Researcher: The surface this nanobody covers, on a carrier domain-containing protein from Actinomycetes, is a hydrophobic helical patch bordered by acidic residues and loops.

The target sequence is MVGVPITYEAVVDGIRVGVSRAKGVALAPEDITDSTPLWSADELGQPCLALDSLDVLELIVFLEDEYGWDLPESSIDAYDCKSVGDLATMVIEHMRGKP

The starting binder is EVQLQASGGGLVQAGGSLRLSCAASGRTDSIAAMAWFRQAPGKEREFVTAISWSDGSTSYTDSVKGRFTISRDNAKNTVYLEMNSLKPEDTAVYYCATLLLRRGGGGGYIFFYLYWGQGTQVTVSS

Co-folded model of the target and the binder:
Amino acid sequence: MVGVPITYEAVVDGIRVGVSRAKGVALAPEDITDSTPLWSADELGQPCLALDSLDVLELIVFLEDEYGWDLPESSIDAYDCKSVGDLATMVIEHMRGKP
Amino acid sequence: EVQLQASGGGLVQAGGSLRLSCAASGRTDSIAAMAWFRQAPGKEREFVTAISWSDGSTSYTDSVKGRFTISRDNAKNTVYLEMNSLKPEDTAVYYCATLLLRRGGGGGYIFFYLYWGQGTQVTVSS
């Protein structure tokens, strides 16, 4: 995005869009928050996205295309991505500006 | 690090067939999925197909369903794309990609990383 910084909130919404595309379902903005678990329900039974490896693959490609991020291998162990917010943080920390 | 080598592209007449392969080497013990993408001139890269490394489940974009088949050989860390009934609109550079996932002790993933191979050109003449 030329001249406009991408916010954390925008990335959270981008993850919603990406998950909707990967799973082929329509997720509304109210269906997801930054605390929504990516993989499995938490101990309290909070609904999760239940991403499998194919979902993750499609989601990551979508996010790379949208945000131009480039994750260096040195960051491999820097993140423990359990929730939408964890993923959004990783994306925003490694975004490149796109022309 | 993972290195991906895609091969098998070429020129074929409409209605023809091609078989692409993509071999992974290096640190391959965390491969979770492999996929094919394609990019036609002047267009964005698009998803074609993927296969889960653990259970072999697959996903295909609608325009290739029934014509393309992805398969895997886990022993060789290789995926294949059988492309049948090729159409001129299938003309593109085809890229393979692999997703690595590392799991944490708390049920989440510590890290996921996507590696891309070099493309192989597929050209379908009418």

How do they meet?

Modeller: Every structure and every effect on binding here comes from computation, not experiment. Binder A35, F37, L99 and L114 cover the target helix around L57, I60 and V61. In CDR3, F112 nestles among target V56, I60, C81, L87 and M90, while framework R45 forms salt bridges with target E64 and D65. Each round edits the incumbent, the best design so far, and is judged against it.

Researcher: Does L114W cost us anything in binding?

Modeller: Yes, predicted binding weakens. This CDR3 leucine rests on target I60 and V61. The tryptophan variant cannot be placed reliably, so it is only an inference that its ring is too bulky against the helix.

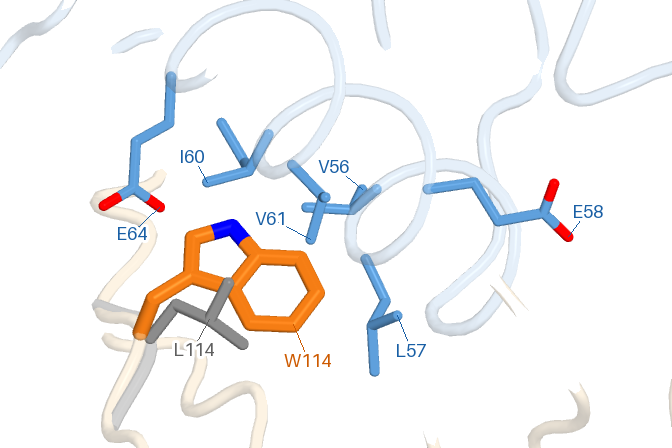
L114W overlaid on the earlier pose near target I60 and V61, with the old side chain gray, the new one orange and target residues blue. These views use one predicted model apiece and draw its polar contacts as dashes; some don't hold up in repeat predictions, and the text doesn't count them.

Researcher: Suppose Y113F were introduced. What would happen to binding?

Modeller: Probably little change, by the prediction. The CDR3 tyrosine lies against target L71 and E73, whereas phenylalanine, lacking the hydroxyl, meets target I76. One loop contact seems to stand in for the others, and the edit is not kept.

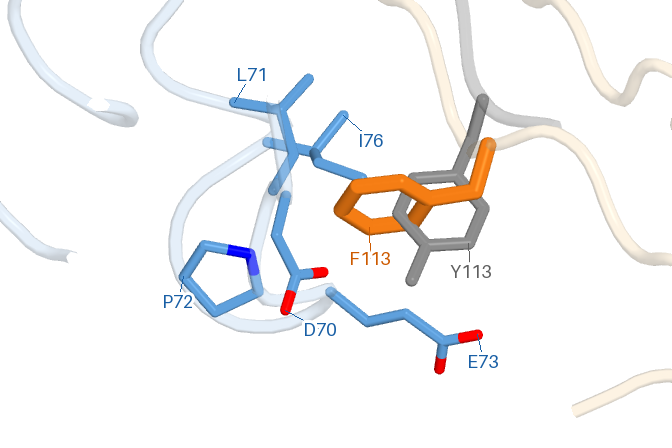
Y113F beside target L71, E73 and I76.

Researcher: Does S52Y make the binder stick better?

Modeller: No, computed binding is far worse. The small CDR2 serine sits against target L54. With tyrosine no dependable arrangement emerges, which may mean there is no room for a ring.

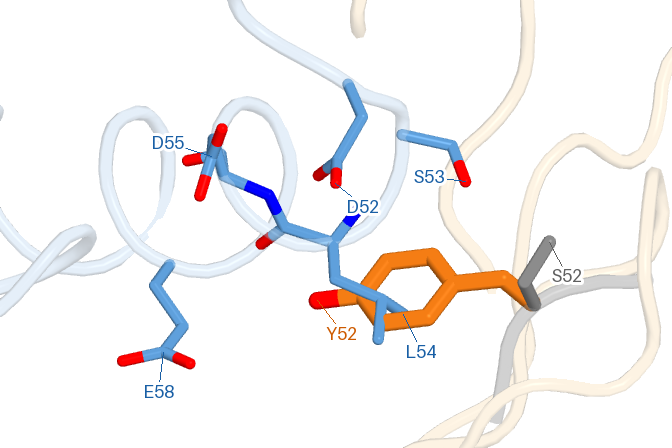
S52Y overlaid on the earlier pose near target S53, L54 and D55.

Researcher: After Y115V, does the binder bind more or less avidly?

Modeller: Apparently neither; modelled binding looks unchanged. This CDR3 position gives up its hydrogen bond to target E73, and valine finds no lasting partner. Binder Y113 also leaves target L71, while binder S52 gains a hydrogen bond to target S53, perhaps compensating. The tyrosine stays.

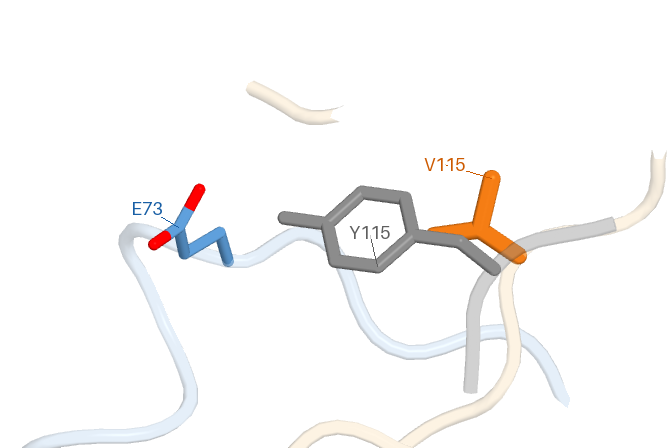
Y115V beside target E73.

Researcher: Is there a binding cost to A50L?

Modeller: Yes, a large one is predicted. The CDR2 alanine only grazes target L54, and the leucine variant has no trustworthy placement. As with S52Y, I suspect crowding: a light contact need not mean spare room.

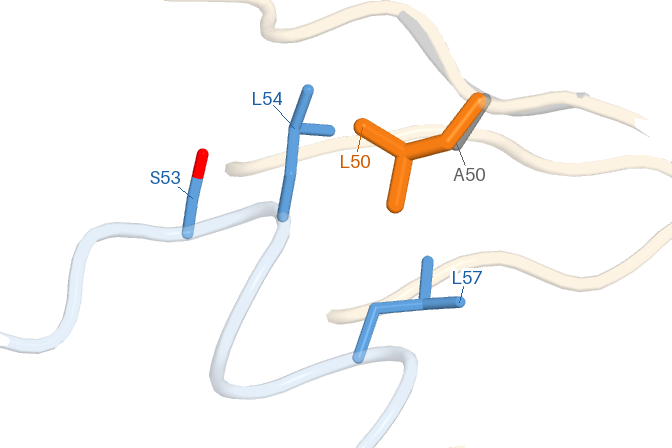
A50L overlaid on the earlier pose near target S53, L54 and L57.

Researcher: Suppose this round brings in G106P. How would binding respond?

Modeller: It is expected to stay much the same. Proline restricts the backbone far more than glycine, but neither holds a contact with the target at this CDR3 position. The incumbent stands.

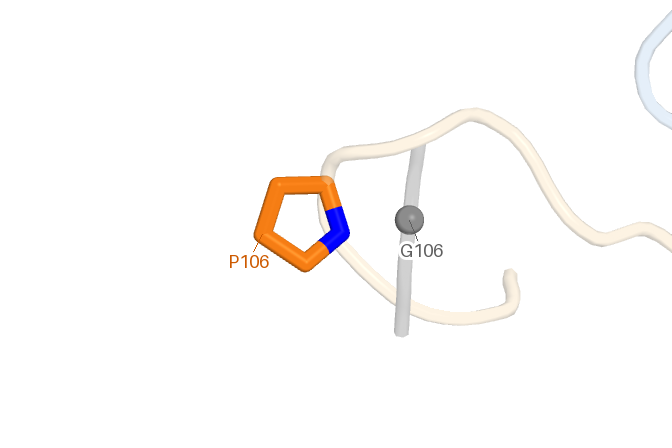
G106P with the old binder overlaid on the new pose and no target residue near enough to draw.

Researcher: Does A32Y help the binder stick?

Modeller: No, it makes predicted binding worse. The CDR1 alanine brushes target S53, and tyrosine presses against it, with binder A33 and S52 also gaining contacts there. However, binder F112 loses target C81 and M90, and binder Y113 loses target L71. Contact with a small polar residue seems poor payment for that hydrophobic packing.

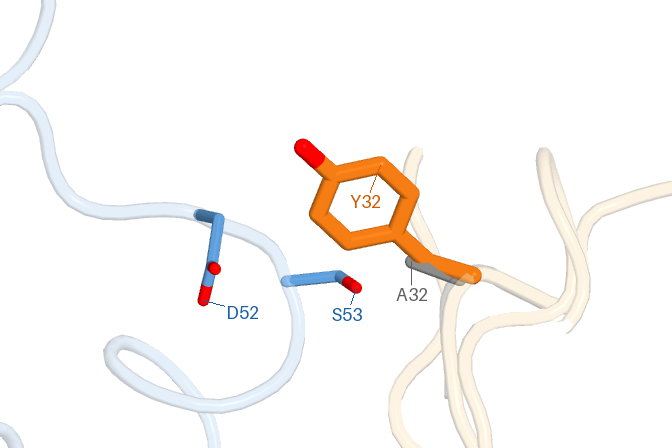
A32Y beside target D52 and S53.

Researcher: With G107K, is binding more or less avid?

Modeller: Neither, the model suggests. Lysine might suit an acidic target, but like the glycine it finds no stable partner from this spot in CDR3. Binder Y113 slips off target L71 and binder Y115 loses its hydrogen bond to target E73, without an evident penalty. The edit is set aside.

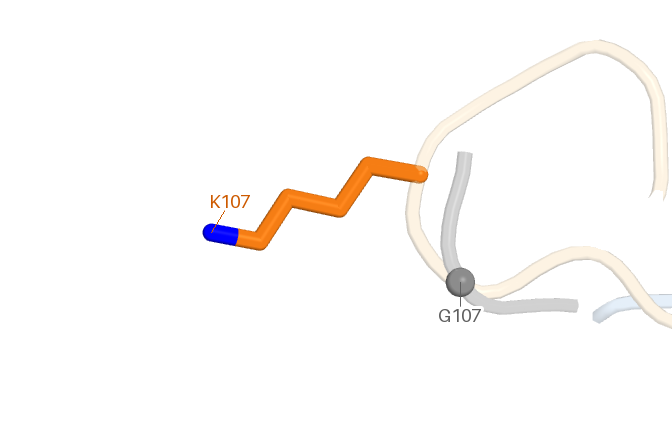
G107K, with no target residue near enough to draw.

Researcher: Does S57D cost us any binding?

Modeller: No cost; computed binding holds. Serine and aspartate alike only skim target L54 from CDR2, so the charge seems to have little to act on. The starting design remains the incumbent.

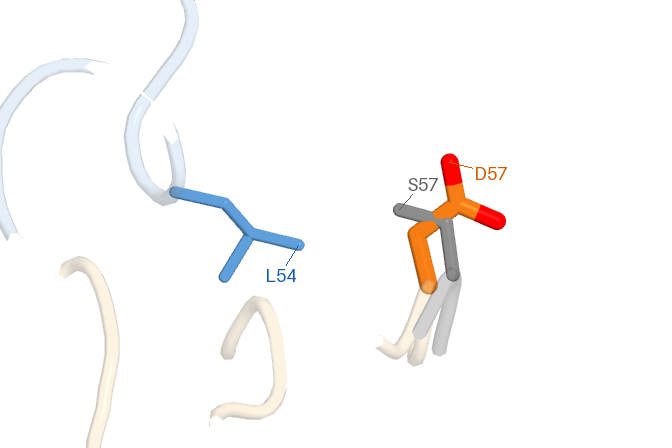
S57D beside target L54.

Researcher: Suppose L114F were made. What happens to binding?

Modeller: It is predicted to weaken. Leucine's contacts with target I60 and V61 give way to phenylalanine's with target L57, and the binder shifts. Binder G107 and Y109 pick up target K82 and C81, but binder R45 loses its salt bridge to target D65, which now has the like charge of binder E44 nearby. Binder F112 and Y113 also lose target M90 and L71, respectively. As with tryptophan, a ring appears too large here.

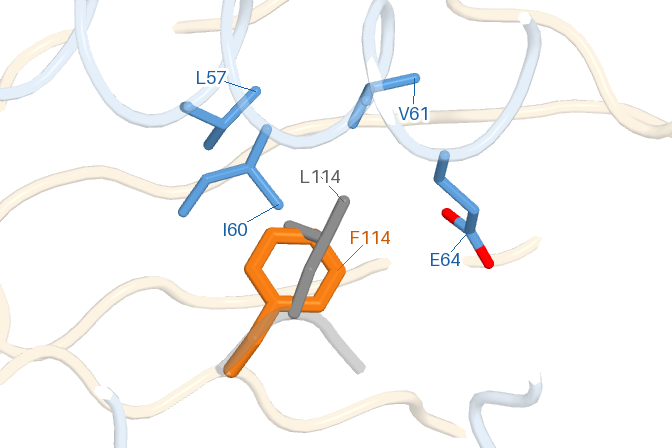
L114F among target L57, I60, V61 and E64.

Researcher: In your view, does Y113R make the binder stick better?

Modeller: Yes, it improves predicted binding. Where tyrosine leans on target L71 and E73, arginine forms a salt bridge with target D70 and a hydrogen bond to the backbone of target L71. The backbone of binder G108 also gains a hydrogen bond to target D80. Since phenylalanine changes little, the benefit plausibly comes from a long, positive side chain reaching into this acidic loop. This design becomes the incumbent.

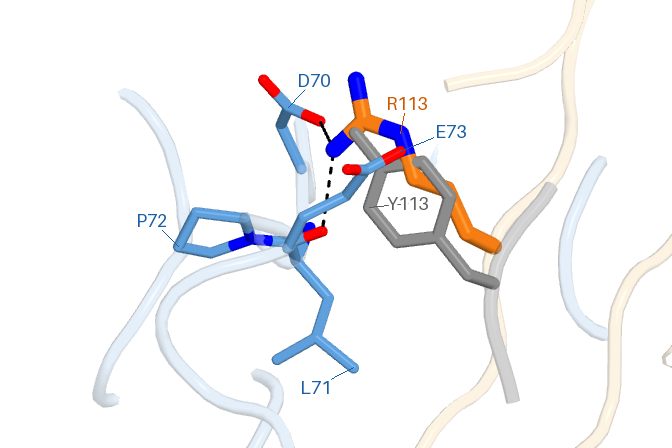
Y113R beside target D70, L71 and E73.

Researcher: After S57D on this new incumbent, does it bind more or less avidly?

Modeller: Apparently neither, in the model. The serine has only a glancing contact with target L54, while the aspartate now sits near target D52. Like charges bring no clear penalty here, perhaps because the position is peripheral. Serine is retained.

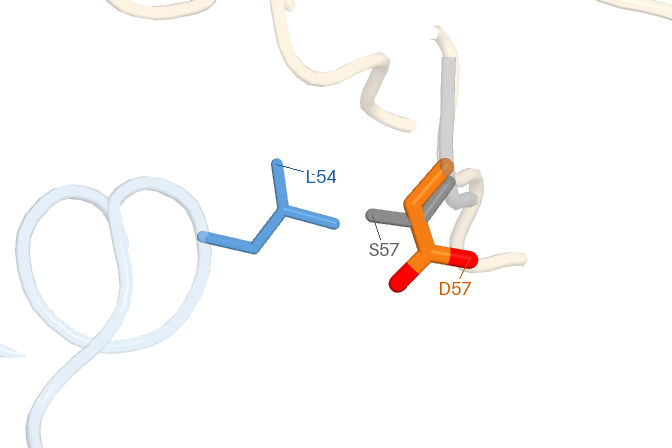
S57D in the Y113R design, beside target L54.

Researcher: Does L99V cost anything in binding?

Modeller: No, binding is expected to hold. This CDR3 leucine touches target V56 and L57, and the shorter valine keeps only L57. Binder I110 loses target D77, while binder A33 gains target S53 and binder R113 gains target E73. The changes may cancel, and the edit is not carried forward.

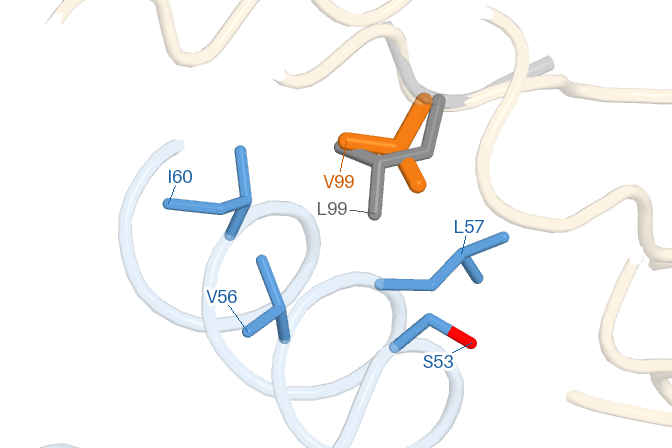
L99V among target S53, V56, L57 and I60.

Researcher: Suppose F111I were introduced. What would binding do?

Modeller: Very little change is predicted. In the incumbent this CDR3 phenylalanine lies against target I76, and so does isoleucine. The contact apparently needs no aromatic ring, but with nothing gained, F111 stays.

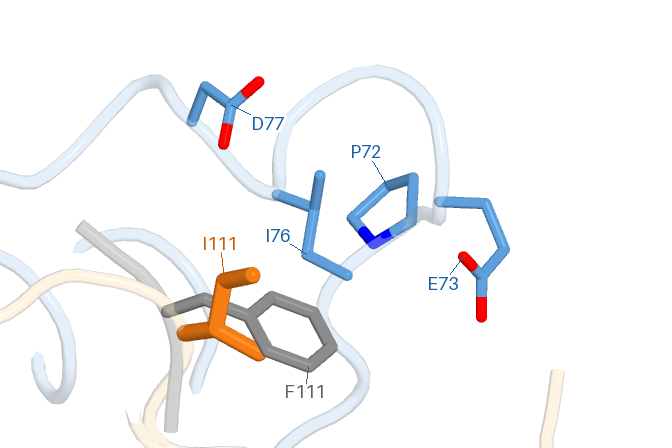
F111I near target P72, E73, I76 and D77.

Researcher: Does L114V make it stick better?

Modeller: Yes, modelled binding improves. The incumbent's leucine spreads across target L57, I60, V61 and E64. Valine confines itself to I60 and V61, and binder L99 gains contact with target S53. Given that both aromatic replacements fare worse, I infer that a compact side chain lets the binder settle more comfortably on the helix. L114V joins Y113R in the incumbent.

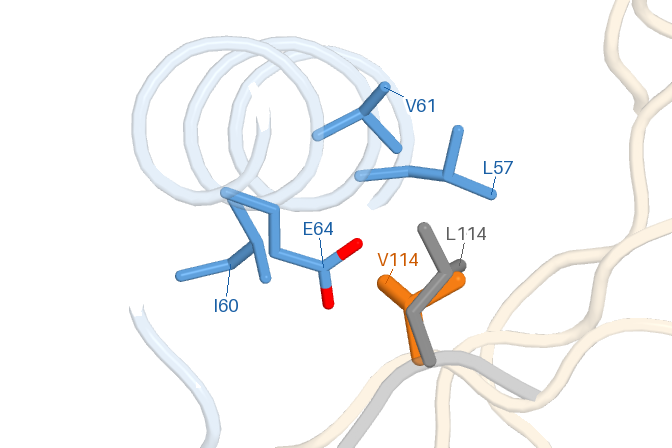
L114V among target L57, I60, V61 and E64.

Researcher: After S59W, is the target bound more or less avidly?

Modeller: Far less avidly, the prediction says. The CDR2 serine lightly touches target L54 and E58 in the incumbent, and tryptophan keeps no consistent contact. Binder A35 and F37 both lose target L57, and the backbone of binder G106 loses its hydrogen bond to target K82. New contacts from binder G105 to target D80 and binder V114 to target L57 do not make up for it. The bulk may pry this side of the binder off the helix.

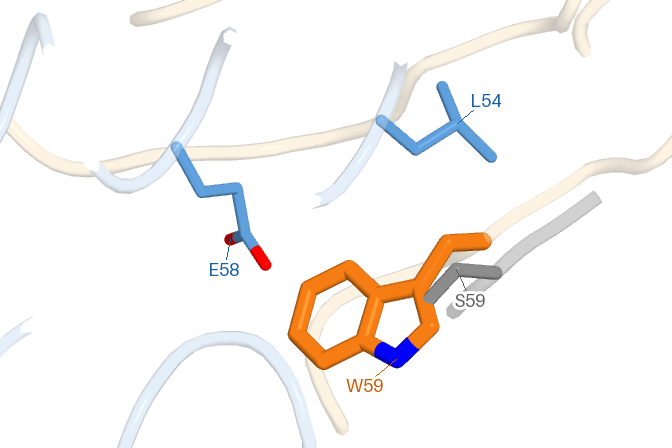
S59W near target L54 and E58.

Researcher: Does Y109V cost us anything in binding?

Modeller: No, it brings a predicted gain. At this CDR3 position, both residues rest on target W39 and share a backbone-to-backbone hydrogen bond with target C81, so their own contacts do not explain it. Nearby, binder I110 gains target I76 and binder F112 gains target W39, suggesting that the smaller side chain lets the loop fit more closely. The edit is kept.

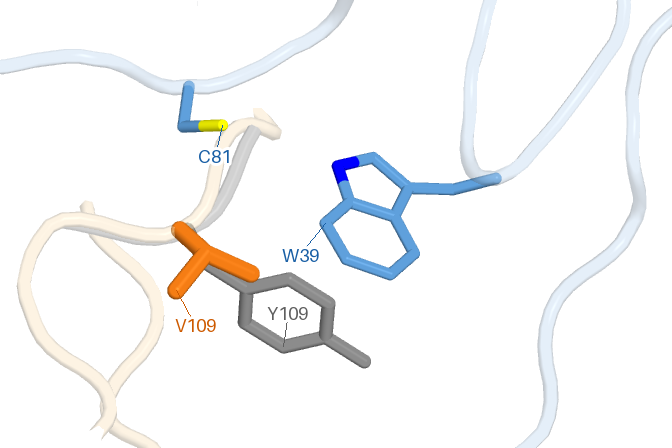
Y109V beside target W39 and C81.

Researcher: Which design is best overall?

Modeller: The one carrying Y109V, Y113R and L114V. It is predicted to bind far better than the start, with a confidently modelled interface.

Its sequence is EVQLQASGGGLVQAGGSLRLSCAASGRTDSIAAMAWFRQAPGKEREFVTAISWSDGSTSYTDSVKGRFTISRDNAKNTVYLEMNSLKPEDTAVYYCATLLLRRGGGGGVIFFRVYWGQGTQVTVSS

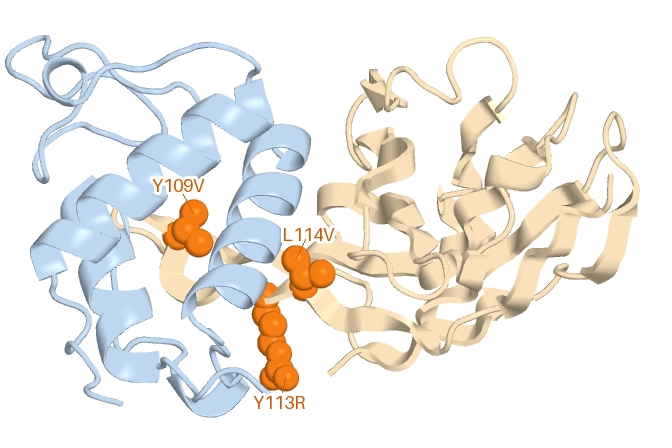
The whole final complex, with the target pale blue, the binder pale orange and the side chains of Y109V, Y113R and L114V as orange spheres.

Researcher: So what does this target want from a binder?

Modeller: The predictions favor a closely fitting hydrophobic center with complementary charges around it. Binder A35, F37, L99, V114 and W116 cover the helix around target L57, I60 and V61, and binder F112 reaches target W39, W69, C81, L87 and M90. Compact hydrophobic side chains are favored at binder 109 and 114, and a long positive one at 113, facing target D70. In the final model, binder R27 and R45 pair with target E73 and D65, and the CDR3 backbone hydrogen-bonds along target D80 to K82.

They disfavor aromatic rings at binder 114 and added bulk at binder 32, 50, 52 and 59, near target S53 and L54, where the original alanines and serines fare better.